# Side-chain swaps in an antibody against an anti-sigma factor antagonist

The target is an anti-sigma factor antagonist, or possibly one domain of it. Its site is a largely helical surface where hydrophobic and basic side chains lie close together. The binder is an antibody Fv, numbered sequentially along each chain. All structures and outcomes here are computed, and none has been measured.

Target: MQMTLGEAGGALVIELRETRLDAAVAIRFKDAIRSATAHPGSPVILDLGKVEFMDSSGLGAIVGAMKLLGPERPLEIAALSPGVRKVFRLTRMDTVFRIHDRAPDAQALPAAG

Starting design: VH: QVQLVQSGAEVKKPGSSVKVSCKASGGSVRKLFISWVRQAPGQGLEWMGWIYPILGRINYAQKFQGRVIITADESSNTAYMELNSLKSEDTAVYYCAKEPEIDLGLDDEDSLGYLDIWGQGTMVTVSS VL: DIVLTQTPLSLPVSLGDQASISCRSSQSYVDEYGNTFLHWYLQKPGQSPKLLIYKVSNRDSGVPDRFSGSGSGTDFTLKISRVEAEDLGVYFCSQAESSTQFTFGAGTKLELK

The two are predicted to dock like this:
Amino acid sequence: MQMTLGEAGGALVIELRETRLDAAVAIRFKDAIRSATAHPGSPVILDLGKVEFMDSSGLGAIVGAMKLLGPERPLEIAALSPGVRKVFRLTRMDTVFRIHDRAPDAQALPAAG
Amino acid sequence: QVQLVQSGAEVKKPGSSVKVSCKASGGSVRKLFISWVRQAPGQGLEWMGWIYPILGRINYAQKFQGRVIITADESSNTAYMELNSLKSEDTAVYYCAKEPEIDLGLDDEDSLGYLDIWGQGTMVTVSS
Amino acid sequence: DIVLTQTPLSLPVSLGDQASISCRSSQSYVDEYGNTFLHWYLQKPGQSPKLLIYKVSNRDSGVPDRFSGSGSGTDFTLKISRVEAEDLGVYFCSQAESSTQFTFGAGTKLELK
Repeated sequence: MQMTLGEAGGALVIELRETRLDAAVAIRFKDAIRSATAHPGSPVILDLGKVEFMDSSGLGAIVGAMKLLGPERPLEIAALSPGVRKVFRLTRMDTVFRIHDRAPDAQALPAAG
Repeated sequence: QVQLVQSGAEVKKPGSSVKVSCKASGGSVRKLFISWVRQAPGQGLEWMGWIYPILGRINYAQKFQGRVIITADESSNTAYMELNSLKSEDTAVYYCAKEPEIDLGLDDEDSLGYLDIWGQGTMVTVSS
Repeated sequence: DIVLTQTPLSLPVSLGDQASISCRSSQSYVDEYGNTFLHWYLQKPGQSPKLLIYKVSNRDSGVPDRFSGSGSGTDFTLKISRVEAEDLGVYFCSQAESSTQFTFGAGTKLELK
């Protein structure tokens, strides 16, 4: 699972470097998020700027990540492509998450590991 | 083509609860937005809530919040609506209805709130 | 809260007449893709509602072309160019503005004179 970790203003920024978030990737996503969120920071901002395709397995993985973090550590989404934004809209997930137009500029962190 | 078949009519006393089932065939309830809509005798239509089981999403109309419970059971391919603390004003025909299935990754059209297939309705009568 | 006002509440016709039914919304809503989620249903006596028109002007599969929908903003119209006996019943408009605001009009009964 390819991710880049950063910090911005107390938030943990996770850049997903996959171009697809589907069934093939979703299983590994949950483990990678657990590892990444060993770093402190709130909210957790998931940068999906490189993701060009998403299906219901990918959305389910994001919901799973939100549940893993719990209500005290919000998961927020950033940089949705037009296609993925429509997926959030069609599934009404755009009402569940705070969605940023762009990810914040972040200072790089060491890979969790 | 998806079909929705509902449980039979019920007669209930005030203060009790009713649970109406809506069984899907020709498709999976997991992948559908299923709404519940009721119609009191001689009256119009009133939306109660929807469920989208694949993502675990449920929304209720404000007026029913706290009295209605909408669930789905994927193993029986059935959605349920339970209405608690029944009053005579709850006497109505209760419908389940679906929106078109969303096929992510294809040319899906935004389908917010249009109900293309309806169940046959379940009459619930609340009387003492 | 959205209120949909249908007029008339009762529309007596002769077979072959043109019929026009109005639906006025208390709030205008158009999403970022230009969609208005205003829909029309027909309920024949003893039957469940059936979808006729979705998103203002799109006929559902199998709906005859004598049915047309139009409108924008807060004013919407369903027209039947030549009423047939199978068209008799109660017509409902509906509007969805958000995932929690689905509203129906009170209905218009299309009936023989």

Initially, heavy-chain CDR-H2 lies over the target's Ser56, Leu59, Thr91 and Met93, while CDR-H3 covers Leu90. Acidic binder residues pair with the target's Arg89 and Arg92.

## Heavy-chain L55I

Heavy-chain Leu55 rests against the target's Leu59, Thr91 and Met93. Swapping it for isoleucine reduces predicted binding. Ile55 trades Thr91 for Val63, and heavy-chain Arg57 gains a hydrogen bond to the target's Thr95. Branching nearer the backbone probably fits this hydrophobic patch less well.

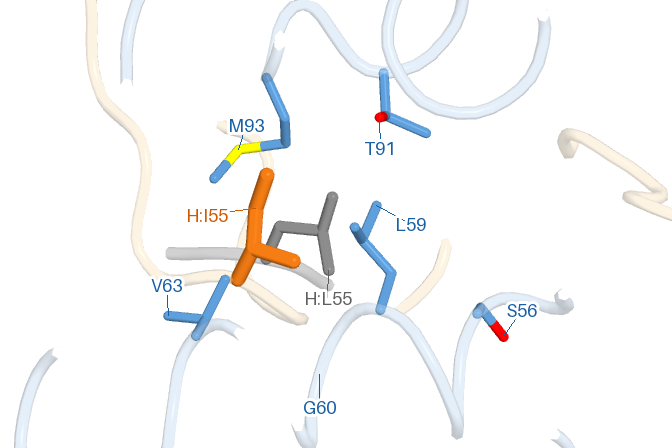
Heavy-chain L55I near Leu59, Val63, Thr91 and Met93, with the old side chain gray, the new one orange and target residues blue. In every panel, a dashed line is a polar contact in that particular model; the description keeps to bonds found in a majority of the models.

## Heavy-chain I102V

In CDR-H3, Ile102 contacts the target's Leu90. With valine there, predicted binding is essentially unchanged, and isoleucine stays. The shorter side chain only grazes Leu90, suggesting that this contact contributes little.

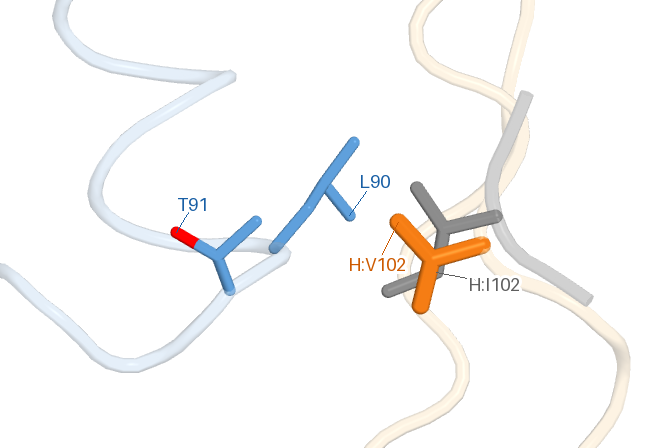
Heavy-chain I102V beside the target's Leu90 and Thr91.

## Heavy-chain E109Y

Heavy-chain Glu109 only brushes the target's Leu90. The tyrosine variant ranks worse. Its complex cannot be modelled reliably, so contacts offer no explanation.

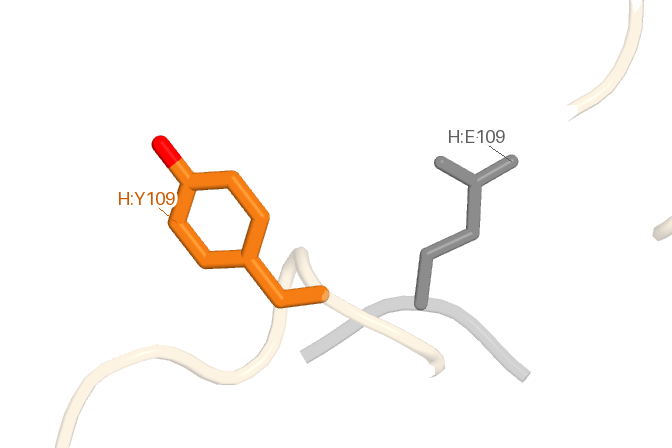
Heavy-chain E109Y, with no target residue close enough to draw.

## Light-chain T100D

Thr100 in CDR-L3 has no consistent contact with the target. Aspartate is predicted to strengthen binding, and the swap is carried forward. Asp100 hydrogen-bonds to the target's Thr95, and its negative charge may also suit the nearby arginines.

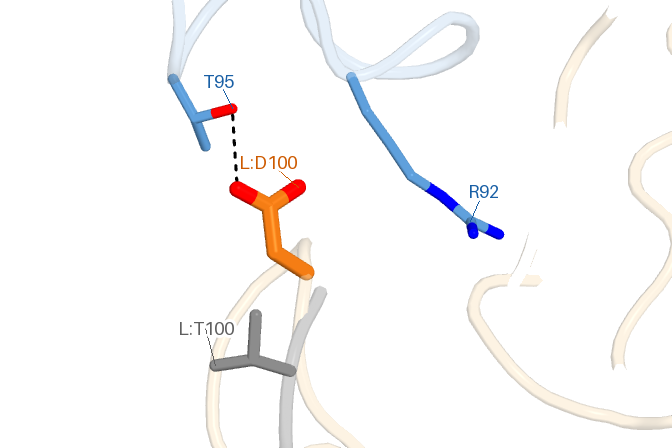
Light-chain T100D with the target's Arg92 and Thr95.

## Light-chain D100Q

This step replaces light-chain Asp100, the new partner of the target's Thr95, with glutamine. The variant scores far below the best design so far. Gln100 keeps that hydrogen bond and adds one to the Arg92 backbone, while heavy-chain Leu104 loses the target's Val87. Since neutral threonine and glutamine both trail aspartate, charge seems to matter more than hydrogen bonding here.

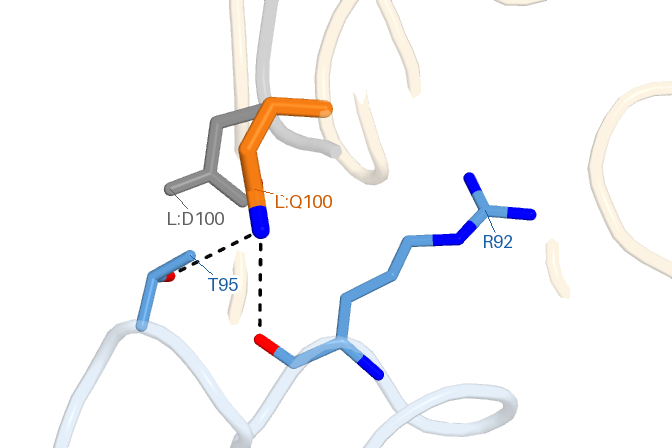
Light-chain D100Q beside the target's Arg92 and Thr95.

## Heavy-chain F33L

The ring of Phe33 in CDR-H1 lies against the target's Thr91 and Arg92. Leucine sharply reduces predicted binding. No dependable binding geometry emerges, so it is only an inference that a flat aromatic face is needed.

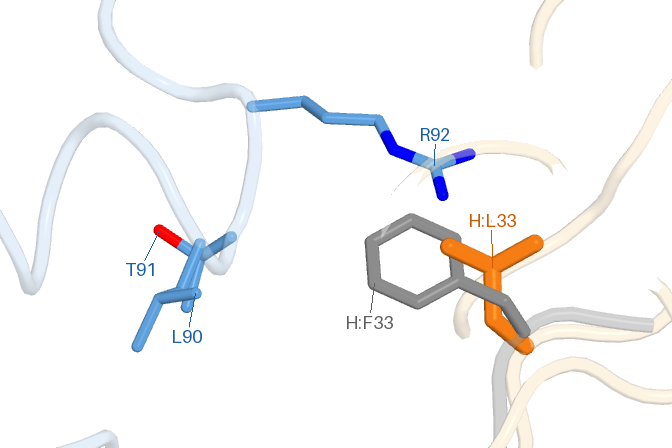
Heavy-chain F33L laid onto the earlier design's pose, near the target's Leu90, Thr91 and Arg92.

## Light-chain D31E

Asp31 in CDR-L1 forms a salt bridge with the target's Arg89. Glutamate, with the same charge, ranks far worse. The variant's placement on the target is uncertain, but the extra methylene may misposition the carboxylate or disturb the loop.

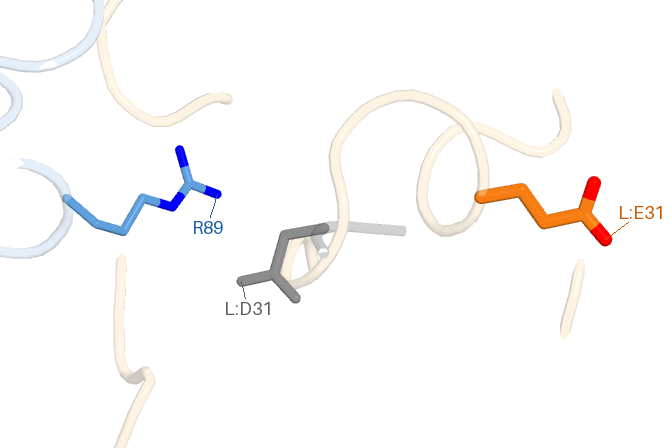
Light-chain D31E laid onto the earlier design's pose, with the target's Arg89.

## Heavy-chain I102H

Heavy-chain Ile102, still against the target's Leu90, now becomes histidine. The swap is predicted to weaken binding. His102 scarcely reaches Leu90, and heavy-chain Leu104 loses the target's Asp55 and Val87, although light-chain Ser99 gains a backbone hydrogen bond to Arg92. Valine gave up Leu90 without penalty, so the likelier cause is a polar ring unsettling CDR-H3.

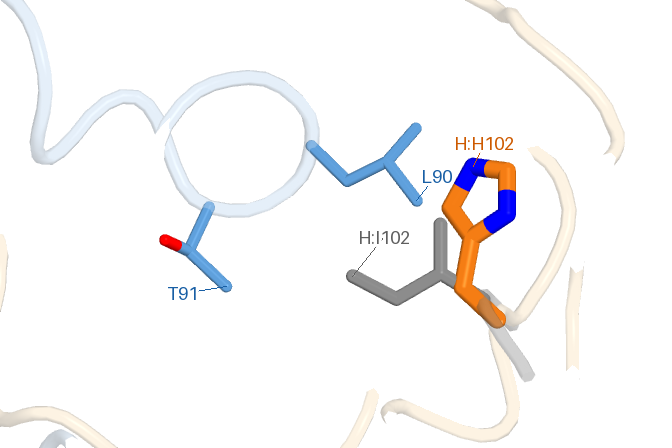
Heavy-chain I102H near the target's Leu90 and Thr91.

## Heavy-chain L104Q

In the best design so far, heavy-chain Leu104 nestles among the target's Asp55, Ser56, Val87, Leu90 and Thr91. With glutamine, the antibody is predicted to bind more weakly. Gln104 leaves all these partners and merely skims the target's Phe53, probably because an amide suits the partly hydrophobic pocket poorly.

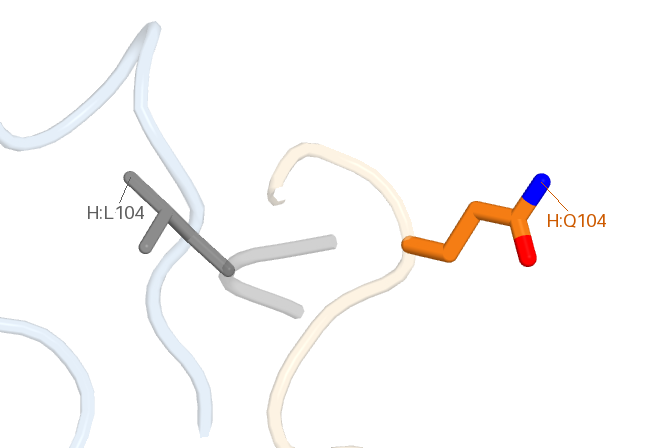
Heavy-chain L104Q, with the old binder laid onto the new pose and no target residue near enough to draw.

## Heavy-chain L112D

Heavy-chain Leu112 leans on the target's Arg92. An aspartate here scores below the best design so far. It forms salt bridges with both Arg89 and Arg92, but these apparently fail to repay the lost packing and the cost of stripping water from a carboxylate.

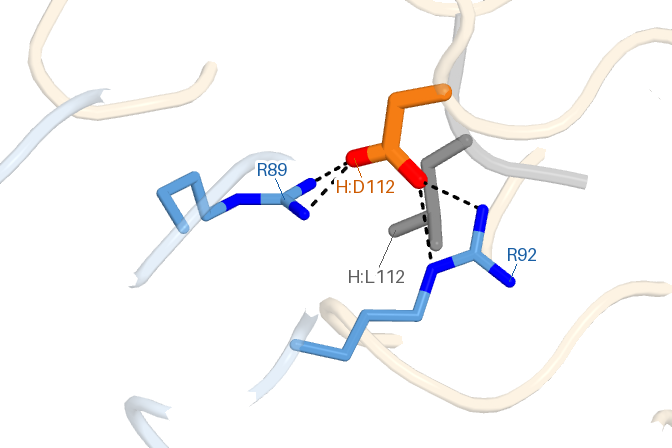
Heavy-chain L112D with the target's Arg89 and Arg92.

## Heavy-chain L104V

Valine is next tried for heavy-chain Leu104, which spans the target's Ser56, Val87, Leu90 and their neighbours. Predicted binding is greatly reduced. Val104 has only a glancing contact with the target's Phe53, and heavy-chain Leu112 loses Arg92. Taken with glutamine, this suggests that the pocket needs both reach and hydrophobicity.

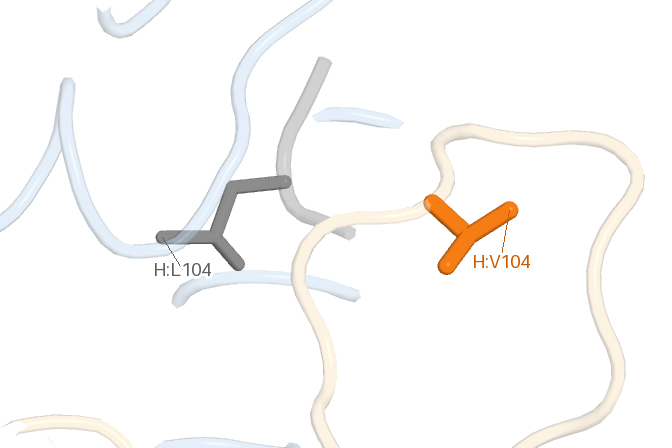
Heavy-chain L104V, with the old binder laid onto the new pose and no target residue within drawing range.

## Light-chain E97D

Glu97 in CDR-L3 makes no lasting contact with the target. Shortening it to aspartate ranks far better, and this becomes the best design so far. Asp97 makes no regular contact either, but light-chain Asp100 now forms a salt bridge with the target's Arg89 and lies against Arg92, despite nearing the like-charged Asp94. The effect is probably indirect, through the shape of the loop.

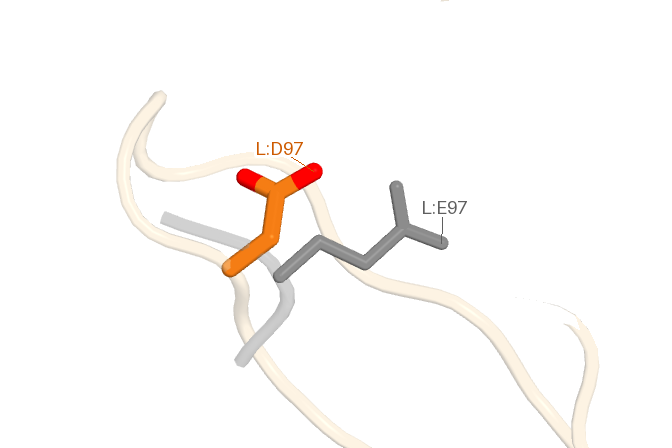
Light-chain E97D, with no target residue close enough to be shown.

## Heavy-chain L112Q

Heavy-chain Leu112, still against the target's Arg92, is swapped for glutamine. The ranking is about the same, and leucine is retained. Gln112 preserves the packing and hydrogen-bonds to Arg89 and Arg92, while heavy-chain Asp110 loses its salt bridge with Arg89. Gains and losses may cancel, and the retained packing could explain why glutamine is tolerated where aspartate was not.

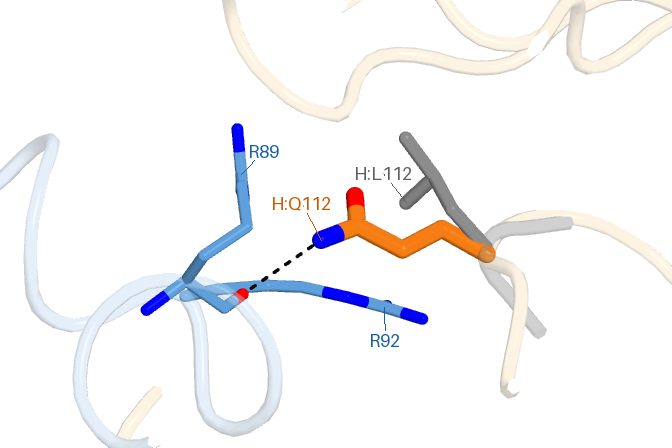
Heavy-chain L112Q beside the target's Arg89 and Arg92.

## Heavy-chain F33Y

This swap adds a hydroxyl to heavy-chain Phe33, which contacts the target's Thr91 and Arg92. The variant is predicted to bind much more weakly. Tyr33 keeps both contacts and adds hydrogen bonds to the backbone of Leu90 and Thr91, so the contacts do not explain the drop. Since leucine also fared badly, the space may closely match phenylalanine.

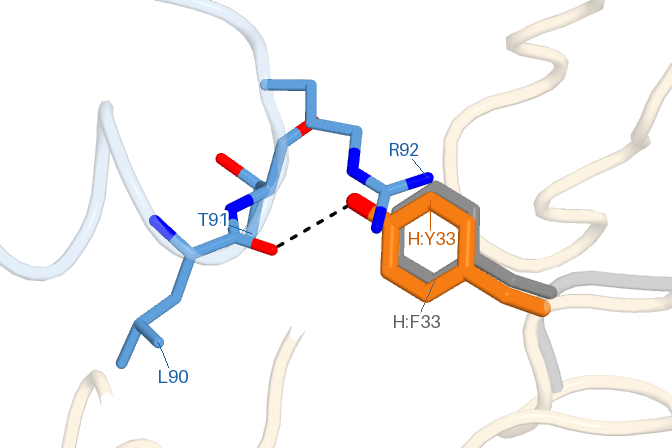
Heavy-chain F33Y with the target's Leu90, Thr91 and Arg92.

## Heavy-chain I54L

Heavy-chain Ile54 touches the target's Ser56. Leucine leaves predicted binding about level and is not adopted. It makes the same contact, which appears insensitive to branching.

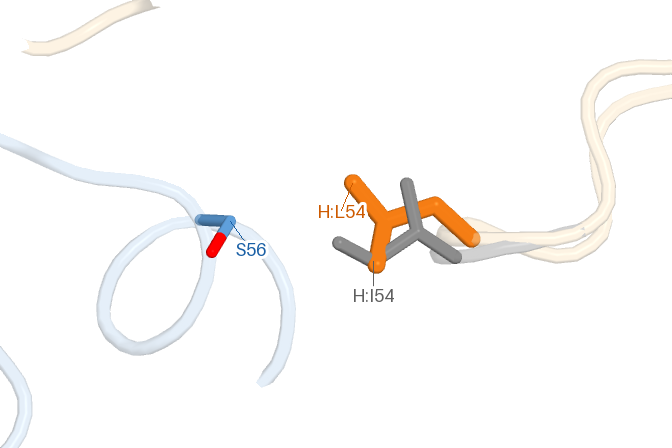
Heavy-chain I54L next to the target's Ser56.

## Heavy-chain Y52R

Tyr52 in CDR-H2 sits against the target's Thr91. Arginine scores far below the best design so far. The antibody shifts, leaving Arg52 in marginal contact with Leu90 and Thr91. Heavy-chain Phe33 and Trp50 lose Arg92, and heavy-chain Arg57 loses its bond to Thr95. Light-chain Glu32 gains contact with Arg89, and light-chain Asp100 a salt bridge with Arg92. A flexible cation near this basic surface probably cannot support the aromatic cluster as tyrosine does.

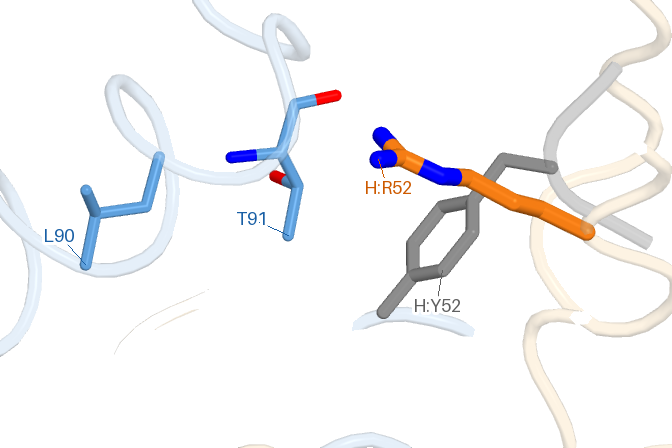
Heavy-chain Y52R near the target's Leu90 and Thr91.

## Heavy-chain R57H

Heavy-chain Arg57 hydrogen-bonds to the target's Thr95 and Arg92 backbone, and contacts Met93 and Val96. With histidine, predicted binding is improved, and the swap is kept. His57 retains the backbone bond and lies against Arg92 and Met93, giving up Thr95 and Val96. A compact, mostly neutral ring may be a better neighbour for Arg92 than another positive charge.

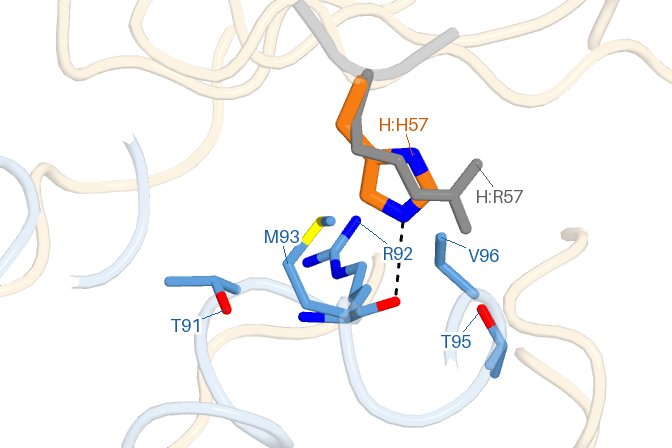
Heavy-chain R57H with the target's Thr91, Arg92, Met93, Thr95 and Val96.

## The final design and what the target wants

The best design overall carries light-chain E97D+T100D and heavy-chain R57H. It ranks far better than the start, and its interface is predicted with confidence.

Final design: VH: QVQLVQSGAEVKKPGSSVKVSCKASGGSVRKLFISWVRQAPGQGLEWMGWIYPILGHINYAQKFQGRVIITADESSNTAYMELNSLKSEDTAVYYCAKEPEIDLGLDDEDSLGYLDIWGQGTMVTVSS VL: DIVLTQTPLSLPVSLGDQASISCRSSQSYVDEYGNTFLHWYLQKPGQSPKLLIYKVSNRDSGVPDRFSGSGSGTDFTLKISRVEAEDLGVYFCSQADSSDQFTFGAGTKLELK

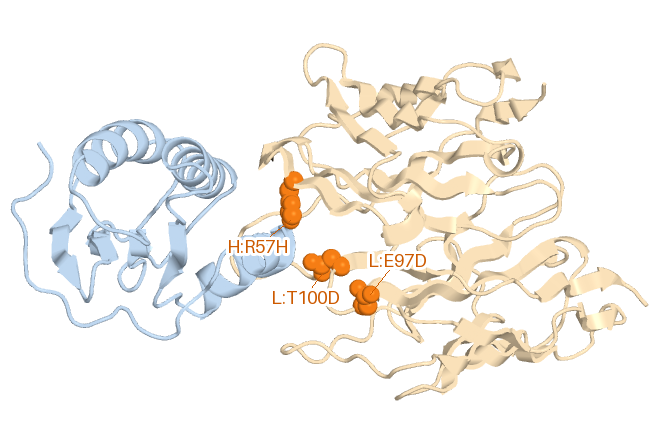
The final complex, with the target pale blue, the binder pale orange and the changed side chains as orange spheres.

The predictions favor enclosing the target's Thr91 and Arg92 with heavy-chain Phe33, Trp50, Tyr52 and His57, with heavy-chain Glu99 supplying a salt bridge to Arg92. They favor leucine at heavy-chain 55, facing Leu59 and Met93, and at heavy-chain 104, facing Ser56, Leu90 and Thr91. Heavy-chain 54 and 102 tolerate similar aliphatic residues, and heavy-chain 112 accepts leucine or glutamine.

In the light chain, the predictions favor short acidic side chains: Asp100 to pair with the target's Arg89, Asp97 apparently to support it, and aspartate over glutamate at 31, although its salt bridge is absent from the final model. There, light-chain Glu32 pairs with the target's Arg85, and light-chain Tyr33 lies against Lys86 and Arg89.

The predictions disfavor arginine at heavy-chain 52 and 57, replacing Phe33 or Leu104, and giving up close packing for charge. Added hydrogen bonds and salt bridges do not by themselves improve predicted binding to this surface.